# Side-chain replacements in a minibinder against an SRPBCC family protein

The target, an SRPBCC family protein from Streptosporangiaceae: MHDDLLRAVMAAASAFSEAGRDLYLDFHPDIRRWSPITDLVGKVRLGVSYTLPDGRELVCEVRLRPHGPAWTVDGTVDLDGEELLLLPEGPEDLLGHYTEQVLEPARRHLDEALRGLANPG

The starting design, a 68-residue minibinder: SPGQEAIRRKEEEVERYRRRIEEIVEKHGVSFARQLVLYAKLAIAQSDLETLKERVAILEERERRRRQ

The two are predicted to dock like this:
């Protein structure tokens, strides 16, 4: 049923929004966060991107596509245009798992960037 | 306070998404893809609001301690 996917999409969107909260990124002048966008060719993109202090762009997203009466999901993580992770297309119930998997590299890179700023020596 | 004003603005954003969802989904219907996007935007705004409240509370506590 569509209600389960709607709730999963809301949970995933919240997870992407919370991705830098423990690191106080919303107020950091050298890190910018972007909202997810909808692709008009019939798929839904959820994600977050950050511009890191060194200028590289980290993009983490999951994408949902209609597939008959259901939806499929895949996931990617890119850093400065290079693919760090590709999660293959699968059933919609993977959405939560894929969301956590694309956020792991993001949390690691953000944490390292912030640690370097706080402890330069 | 600038922090309390930022919270108020984000609260207004959350309410705008709630009203838009109620008006569009319930009254006129909308494709399921558009529903997913609208609810995702609502969820993001709600999460951002909670983060903002937490950050403002921390900053206001620091200001109170500096004045003591």
């Amino acid at each position: 049923m569509h209600d389960d996917l709607l709730r999963a999409v809301m949970a995933a969107a919240s997870a992407f929004s919370e991705a830098g909260r423990d690191l106080y990124l919303d107020f950091h002048p050298d890190i910018r966060r972007w909202s997810p966008i909808t692709d008009l060719v019939g798929k839904v993109r959820l994600g977050v991107s950050y511009t890191l202090p060194d200028g590289r762009e980290l993009v983490c997203e999951v994408r949902l596509r209609p597939h008959g009466p259901a939806w499929t999901v895949d996931g990617t993580v890119d850093l400065d245009g290079e693919e760090l992770l590709l999660l293959p297309e699968g059933p919609e119930d993977l959405l939560g798992h894929y969301t956590e998997q694309v956020l792991e590299p993001a949390r690691r890179h953000l944490d390292e960037a912030l640690r370097g700023l706080a402890n330069p020596g | 306070s600038p922090g309390q004003e930022a919270i108020r603005r984000k609260e207004e954003e959350v309410e705008r998404y709630r009203r838009r969802i109620e008006e569009i989904v319930e009254k006129h219907g909308v494709s399921f893809a558009r529903q997913l996007v609208l609810y995702a935007k609502l969820a993001i705004a709600q999460s951002d609001l909670e983060t903002l409240k937490e950050r403002v509370a921390i900053l206001e506590e620091r200001e109170r301690r500096r004045r003591q």

The binder met the target through its second helix. At one end, binder Phe32, Leu36 and Val37 covered a largely hydrophobic patch that included target Leu5, Leu6, Val9, Val44 and Trp71. In the middle, binder Tyr39 and Ala43 lay against target Met10, and binder Ile44 reached target Ala13 and Pro36. The other end was more polar: binder Ser47 and Asp48 hydrogen-bonded to target Ser17, and the aspartate also paired with target Arg33.

All structures and binding effects described here were computed, and none was measured. Each mutant was built on the best design up to that point, called the current lead, and compared with it.

## Along the binding face of the second helix

The first mutant combined A33I, Y39R and R55L, and there was reason to expect weaker binding. Binder Ala33 had only grazed target Val44 and Trp71, while binder Tyr39 had rested on target Leu6 and Met10, and binder Arg55 on target Tyr24. The mutant could not be placed reliably, so its contacts were unknown. A charge beside leucine and methionine was one plausible cost, although the other replacements could have contributed.

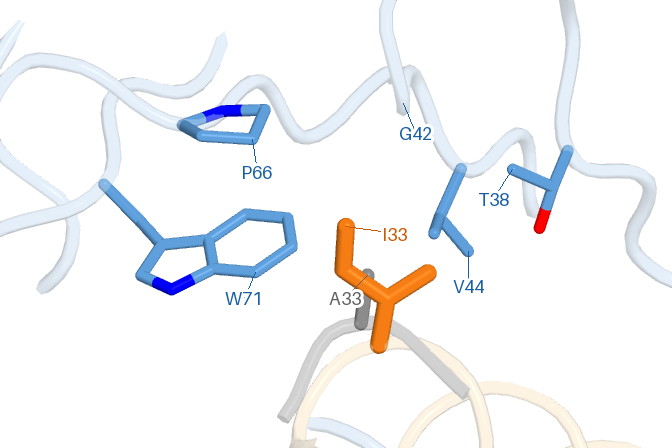
The A33I replacement, with the old side chain in gray, the new one in orange and target residues, including Val44 and Trp71, in blue. In every panel, a dashed line is a polar contact in that particular model; the text counts only contacts that most of the models share.

According to the prediction, the mutant with L36W, Y39F and S47M bound far worse than the current lead. Binder Leu36 had nestled among target Leu5, Leu6, Val9, Val44 and Trp71, where tryptophan may have been too bulky. The other replacements each removed a hydroxyl, including the one bonded to target Ser17. No trustworthy structure emerged to distinguish these possibilities.

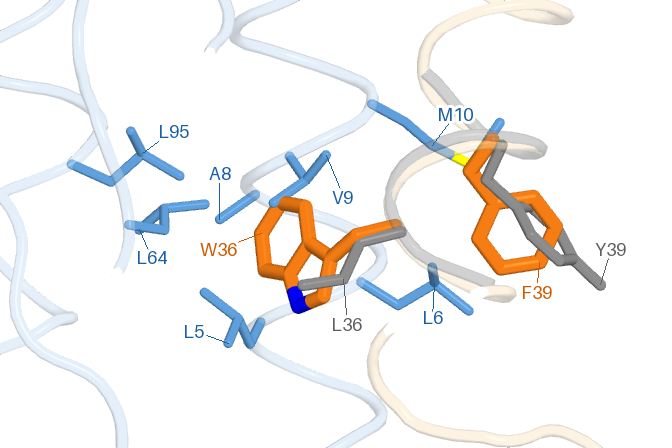
L36W and Y39F near target Leu5, Leu6, Val9 and Met10, with the mutant laid onto the earlier design's pose.

In simulations of the complex, the R55K mutant bound about as favorably as the current lead. Binder Lys55 kept the arginine's contact with target Tyr24 and also reached target Leu25. Both side chains are long, flexible and positively charged, which probably made the exchange easy. With no clear gain, the arginine stayed.

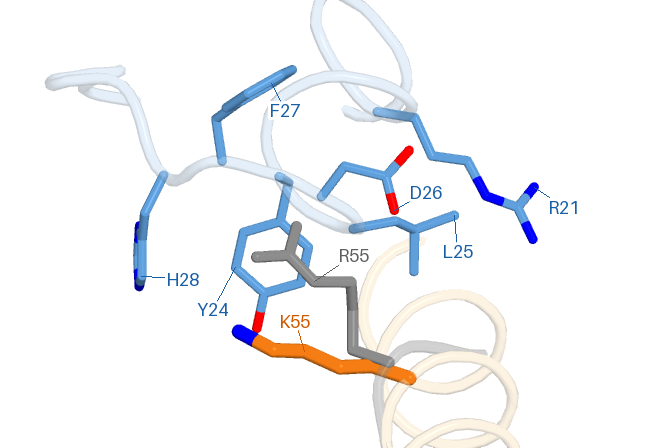
R55K beside target Tyr24, Leu25 and Asp26.

Together, A33L, A40S and I44Q were expected to make binding much weaker. Binder Ile44 had packed against target Ala13, Ser17 and Pro36, and binder Ala40 had sat just within reach of target Val9, Ala13 and Leu46. Polar groups buried in such surroundings give up water and may find no partner in return. That explanation remained tentative, because the mutant's position was uncertain and binder residue 33 had grown too.

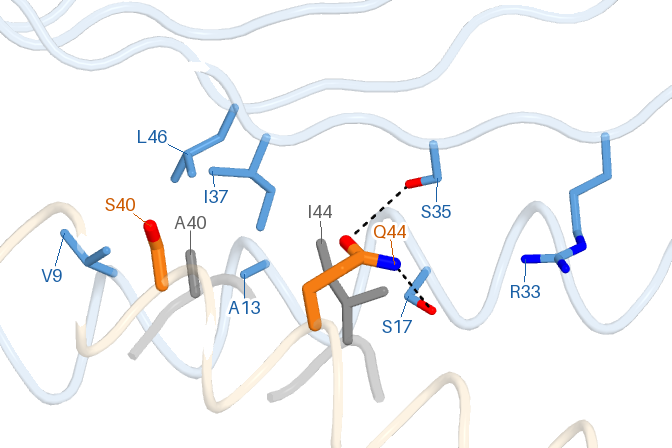
I44Q and A40S among target Val9, Ala13, Ser17 and Leu46.

The Y39E mutant was predicted to bind worse than the current lead. The binder's tyrosine ring had offered a broad surface to target Leu6 and Met10. Although the new contacts could not be established, a shorter, charged glutamate seemed a poor partner for those nonpolar side chains.

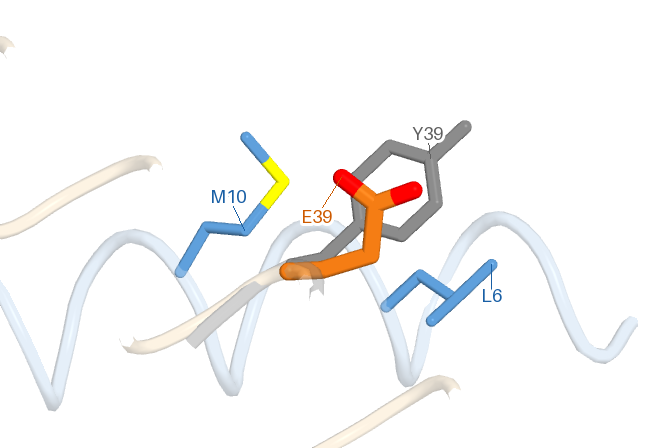
Y39E next to target Leu6 and Met10.

In simulations of the complex, the mutant with A33L, Q46T and R55I was predicted to bind less favorably than the current lead. Binder Ala33 and Gln46 had made only glancing contacts, the latter with target Met10, whereas binder Arg55 had leaned on target Tyr24. Threonine and isoleucine branch close to the backbone and may have suited the helix less well, but there was no dependable model of the complex to show a cause.

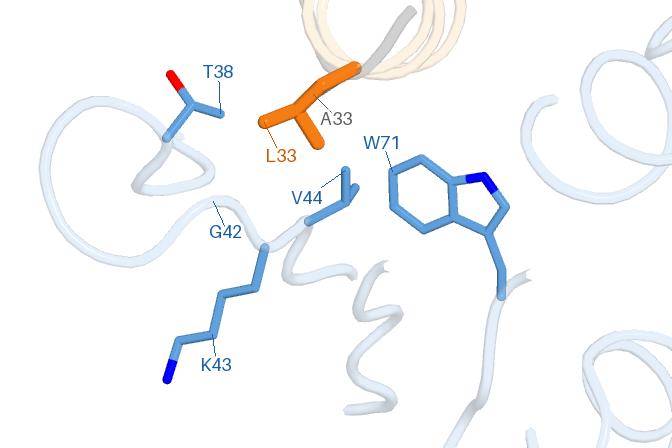
A33L near target Gly42, Val44 and Trp71.

For L36E, T51H and E54V, there was reason to expect much weaker binding. Binder Thr51 had rested against target Arg21, which binder Glu54 had brushed. The likeliest problem lay at binder position 36, where a carboxylate replaced a leucine surrounded by hydrophobic target residues. The mutant found no convincing placement, however, and the replacements were not separated.

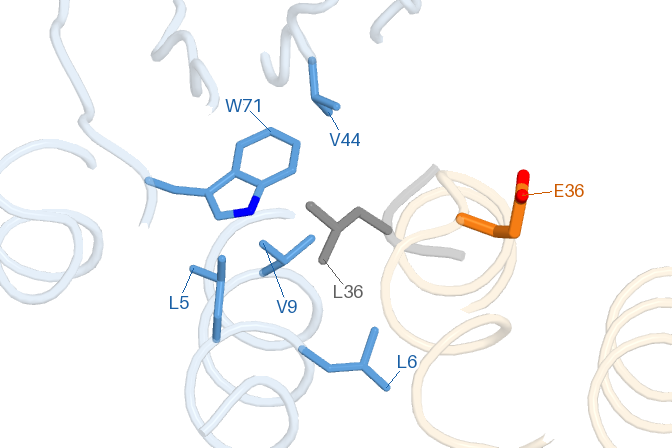
L36E among target Leu5, Leu6, Val9, Val44 and Trp71, with the mutant laid onto the earlier design's pose.

## Around target Leu6 and Met10, and the helix behind

According to the prediction, the Q35K mutant bound far better than the current lead. Binder Gln35 had only skimmed target Leu6, and the lysine did the same, so its contacts did not explain the gain. The added positive charge might have favored the net acidic target or steadied the binder's helix. This mutant became the current lead, and Q35K was carried forward.

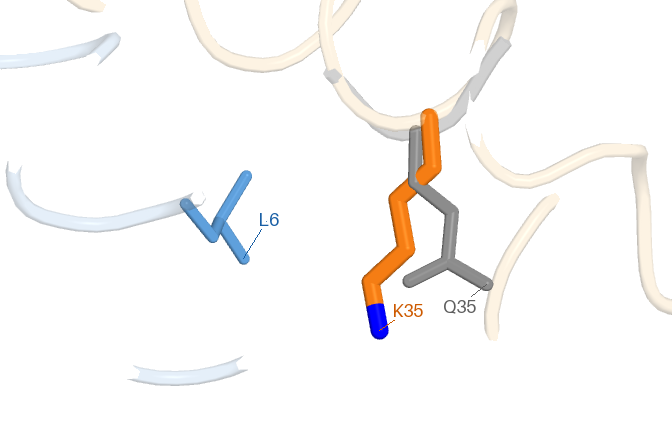
Q35K beside target Leu6.

In simulations, adding Y39I made binding far less favorable. Binder Ile39 still met target Met10 but lost the tyrosine's contact with target Leu6. New packing of binder Phe32 on target Leu6, and of binder Leu36 on target Val44, evidently did not compensate. Taken with Y39E, this suggested that the position needed the ring's reach and shape as well as a nonpolar surface.

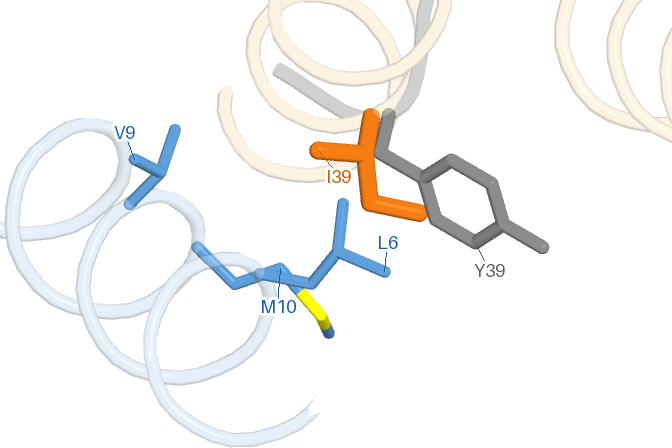
Y39I with target Leu6, Val9 and Met10.

The I7V replacement was expected to leave binding neither stronger nor weaker. Position 7 lay in the binder's first helix, and neither side chain made lasting contact with the target. Trimming one carbon there apparently mattered little, and the lead kept its isoleucine.

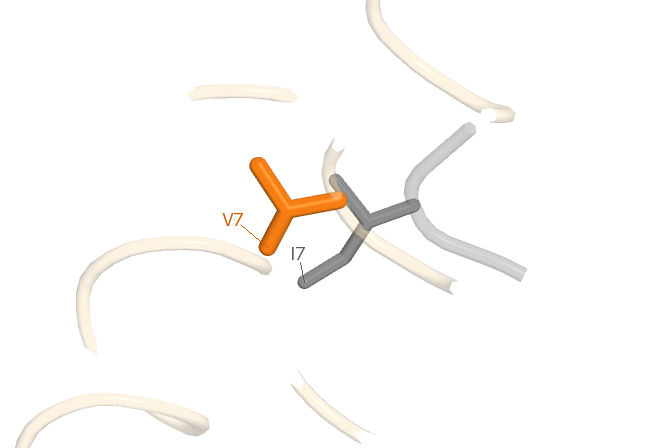
I7V in the binder, with no target residue close enough to be drawn.

The prediction for A43L, I44A and E54R was far worse binding than that of the current lead. Binder Ala43 had touched target Met10, and binder Ile44 had fitted against target Ala13, Ser17, Arg33 and Pro36. Enlarging one while shrinking the other may have spoiled the fit, and binder Arg54 could have repelled target Arg21. The modelled arrangement was too uncertain to confirm either idea.

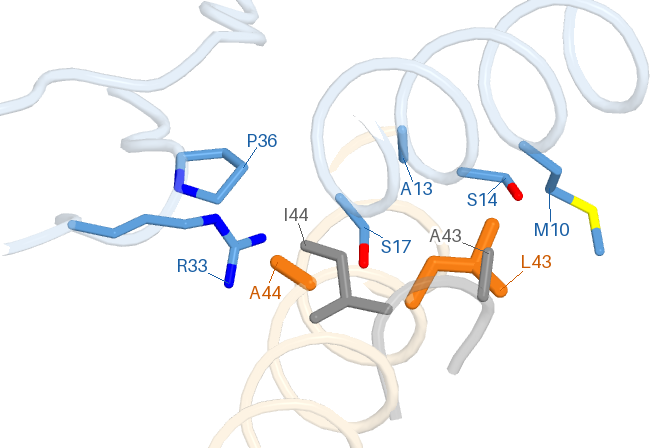
I44A and A43L near target Met10, Ala13, Ser17 and Pro36.

Simulated alone, A43L was also predicted to give far less favorable binding than the current lead. The leucine kept the contact with target Met10 and added target Ala13 and Ser14, but binder Leu36 lost its hold on target Trp71. The larger side chain may have acted as a wedge, gaining local contact while disturbing the helix farther along.

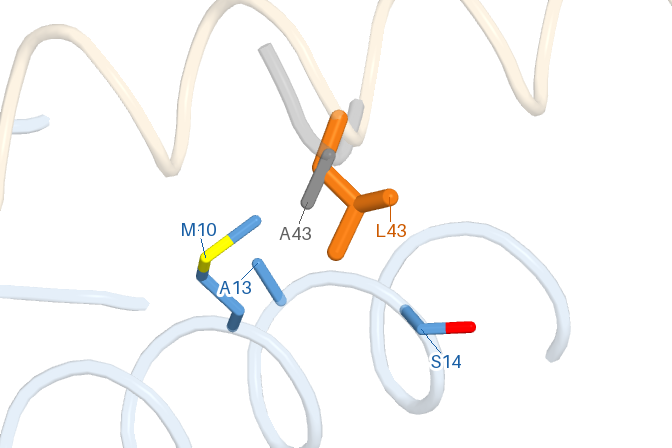
A43L against target Met10, Ala13 and Ser14.

## The target loop from Trp34 to Gly42 and its neighbors

There was reason to expect that A33L on its own made binding much weaker. In the current lead, binder Ala33 sat against target Gly42. Leucine additionally reached target Val44 and Trp71, and binder Leu36 gained target Val44, yet binder Val37 came away from target Pro36, Ile37 and Thr38. A small residue at binder position 33 probably allowed the loop to lie close to the helix.

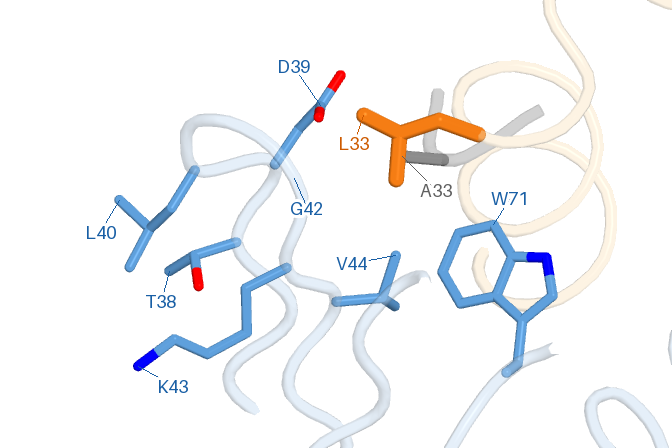
A33L with target Thr38, Gly42, Val44 and Trp71.

The mutant carrying A33Q, S47Y and E54Y was predicted to bind far worse than the current lead. Binder Gln33 hydrogen-bonded to target Asp39 and the backbone of target Leu40 and Lys43. Binder Tyr47 traded the serine's hydrogen bond to target Ser17 for one to target Arg21, and binder Tyr54 reached target Leu25. Meanwhile, binder Val37 and Ala40 both lost target Pro36. The new bonds may have come at the expense of close packing against the loop.

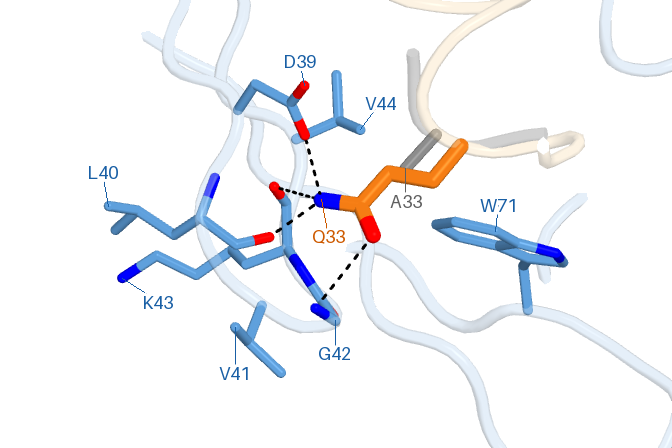
A33Q near target Asp39, Leu40, Lys43 and Trp71.

With A43F, S47H and D48W, the computed binding was far less favorable than that of the current lead. Binder Phe43 still touched target Met10, while binder His47 lay against target Ser14 and Ser17, and binder Trp48 against target Tyr24 and Trp34. The hydrogen bonds to target Ser17 and the salt bridge to target Arg33 disappeared, as did some packing on target Pro36 and Gly42. As a group, the bulky rings seemed poor substitutes for small, well-matched side chains.

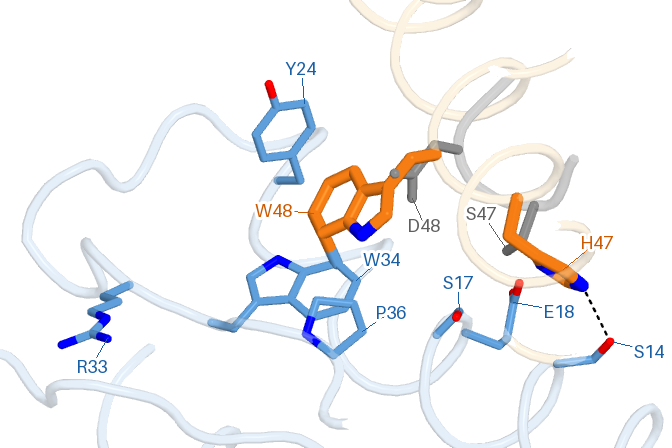
D48W and S47H among target Ser14, Ser17, Tyr24, Arg33 and Trp34.

A33L, V37I and R55I were together expected to weaken binding greatly. Binder Leu33 again reached target Val44 and Trp71. Binder Ile37 kept target Val44 but exchanged target Pro36, Ile37 and Thr38 for Asp39, and binder Ala40, Lys41 and Ile44 also left target Pro36. Binder Ile55 touched target Leu25, giving up the salt bridge that arginine made with target Asp26 in this lead. Since A33L alone had been very costly, the share of the other replacements was unclear.

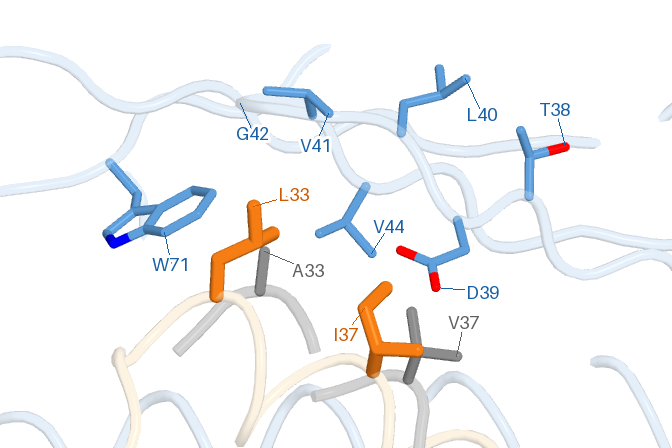
A33L and V37I beside target Thr38, Asp39, Gly42 and Val44.

## The first helix, the rim and the polar end

According to the prediction, the mutant with K10M, Y17L and Q46R bound better than the current lead. Binder positions 10 and 17, in the first helix, had no persistent target contact before or after. Binder Arg46 just brushed target Met10, where the glutamine had made no steady contact in this lead. These contacts explained little; a steadier fold or more favorable electrostatics was possible, but no single replacement could be credited. All three joined Q35K in the new lead.

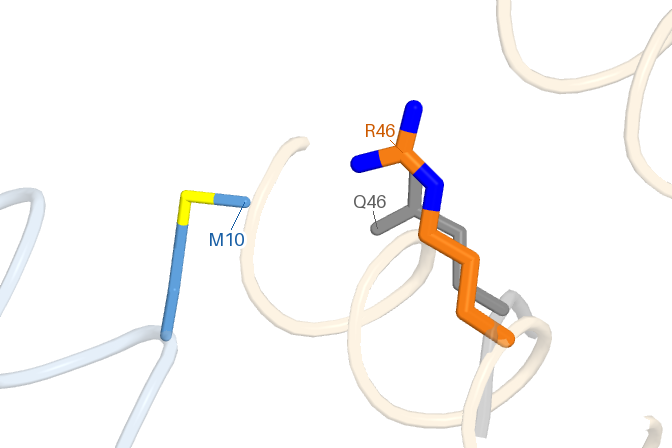
Q46R near target Met10.

In simulations, the mutant with S47P, D48E and R55I was predicted to bind far less favorably than the current lead. Binder Pro47 lay against target Glu18, and binder Glu48 scarcely reached target Ser17, so the hydrogen bonds to that serine and the salt bridge to target Arg33 were gone. Binder Ile55 lost the arginine's contact with target Leu25, and binder Val37 and Ala40 slipped off target Pro36. Proline may have distorted the helix, while glutamate may have carried its charge too far out.

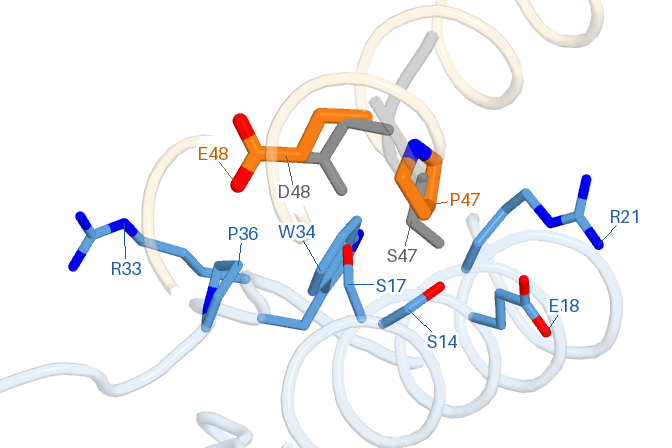
S47P and D48E with target Ser17, Glu18, Arg33 and Pro36.

## The whole interface

The best design carried K10M, Y17L, Q35K and Q46R: SPGQEAIRRMEEEVERLRRRIEEIVEKHGVSFARKLVLYAKLAIARSDLETLKERVAILEERERRRRQ

It was predicted to bind far better than the starting design, and its interface was modelled with confidence. Its central side chains were unchanged, and at the polar end binder Thr51 now hydrogen-bonded to target Arg21, with which binder Glu54 formed a salt bridge.

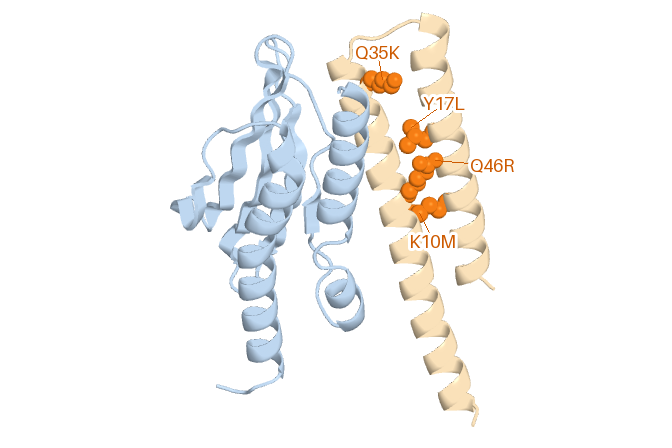
The final complex, with the target in pale blue, the binder in pale orange and the side chains that differ from the start as orange spheres.

For this target, the predictions favored a closely fitting helix with a hydrophobic end and a polar end. Binder Phe32 and Leu36 covered the patch around target Trp71, and binder Val37, Ala40, Lys41 and Ile44 gathered around target Pro36. Binder Tyr39 spanned target Leu6 and Met10, and neither glutamate nor isoleucine could stand in for it. Short polar side chains, binder Ser47 and Asp48, engaged target Ser17 and Arg33. The preferences at binder positions 36, 37, 40, 44, 47 and 48 rested only on combined replacements, and positions 32 and 41 were never varied.

The predictions argued against added bulk at binder positions 33 and 43, where leucine in place of alanine gained local contacts but cost others. More tentatively, they disfavored polar groups in the hydrophobic patch, proline in the binding helix, and changes that loosened packing on target Pro36. What they favored was keeping the nonpolar center and short polar contacts intact, with lysine at binder position 35 on the rim and, as a set, binder Met10, Leu17 and Arg46.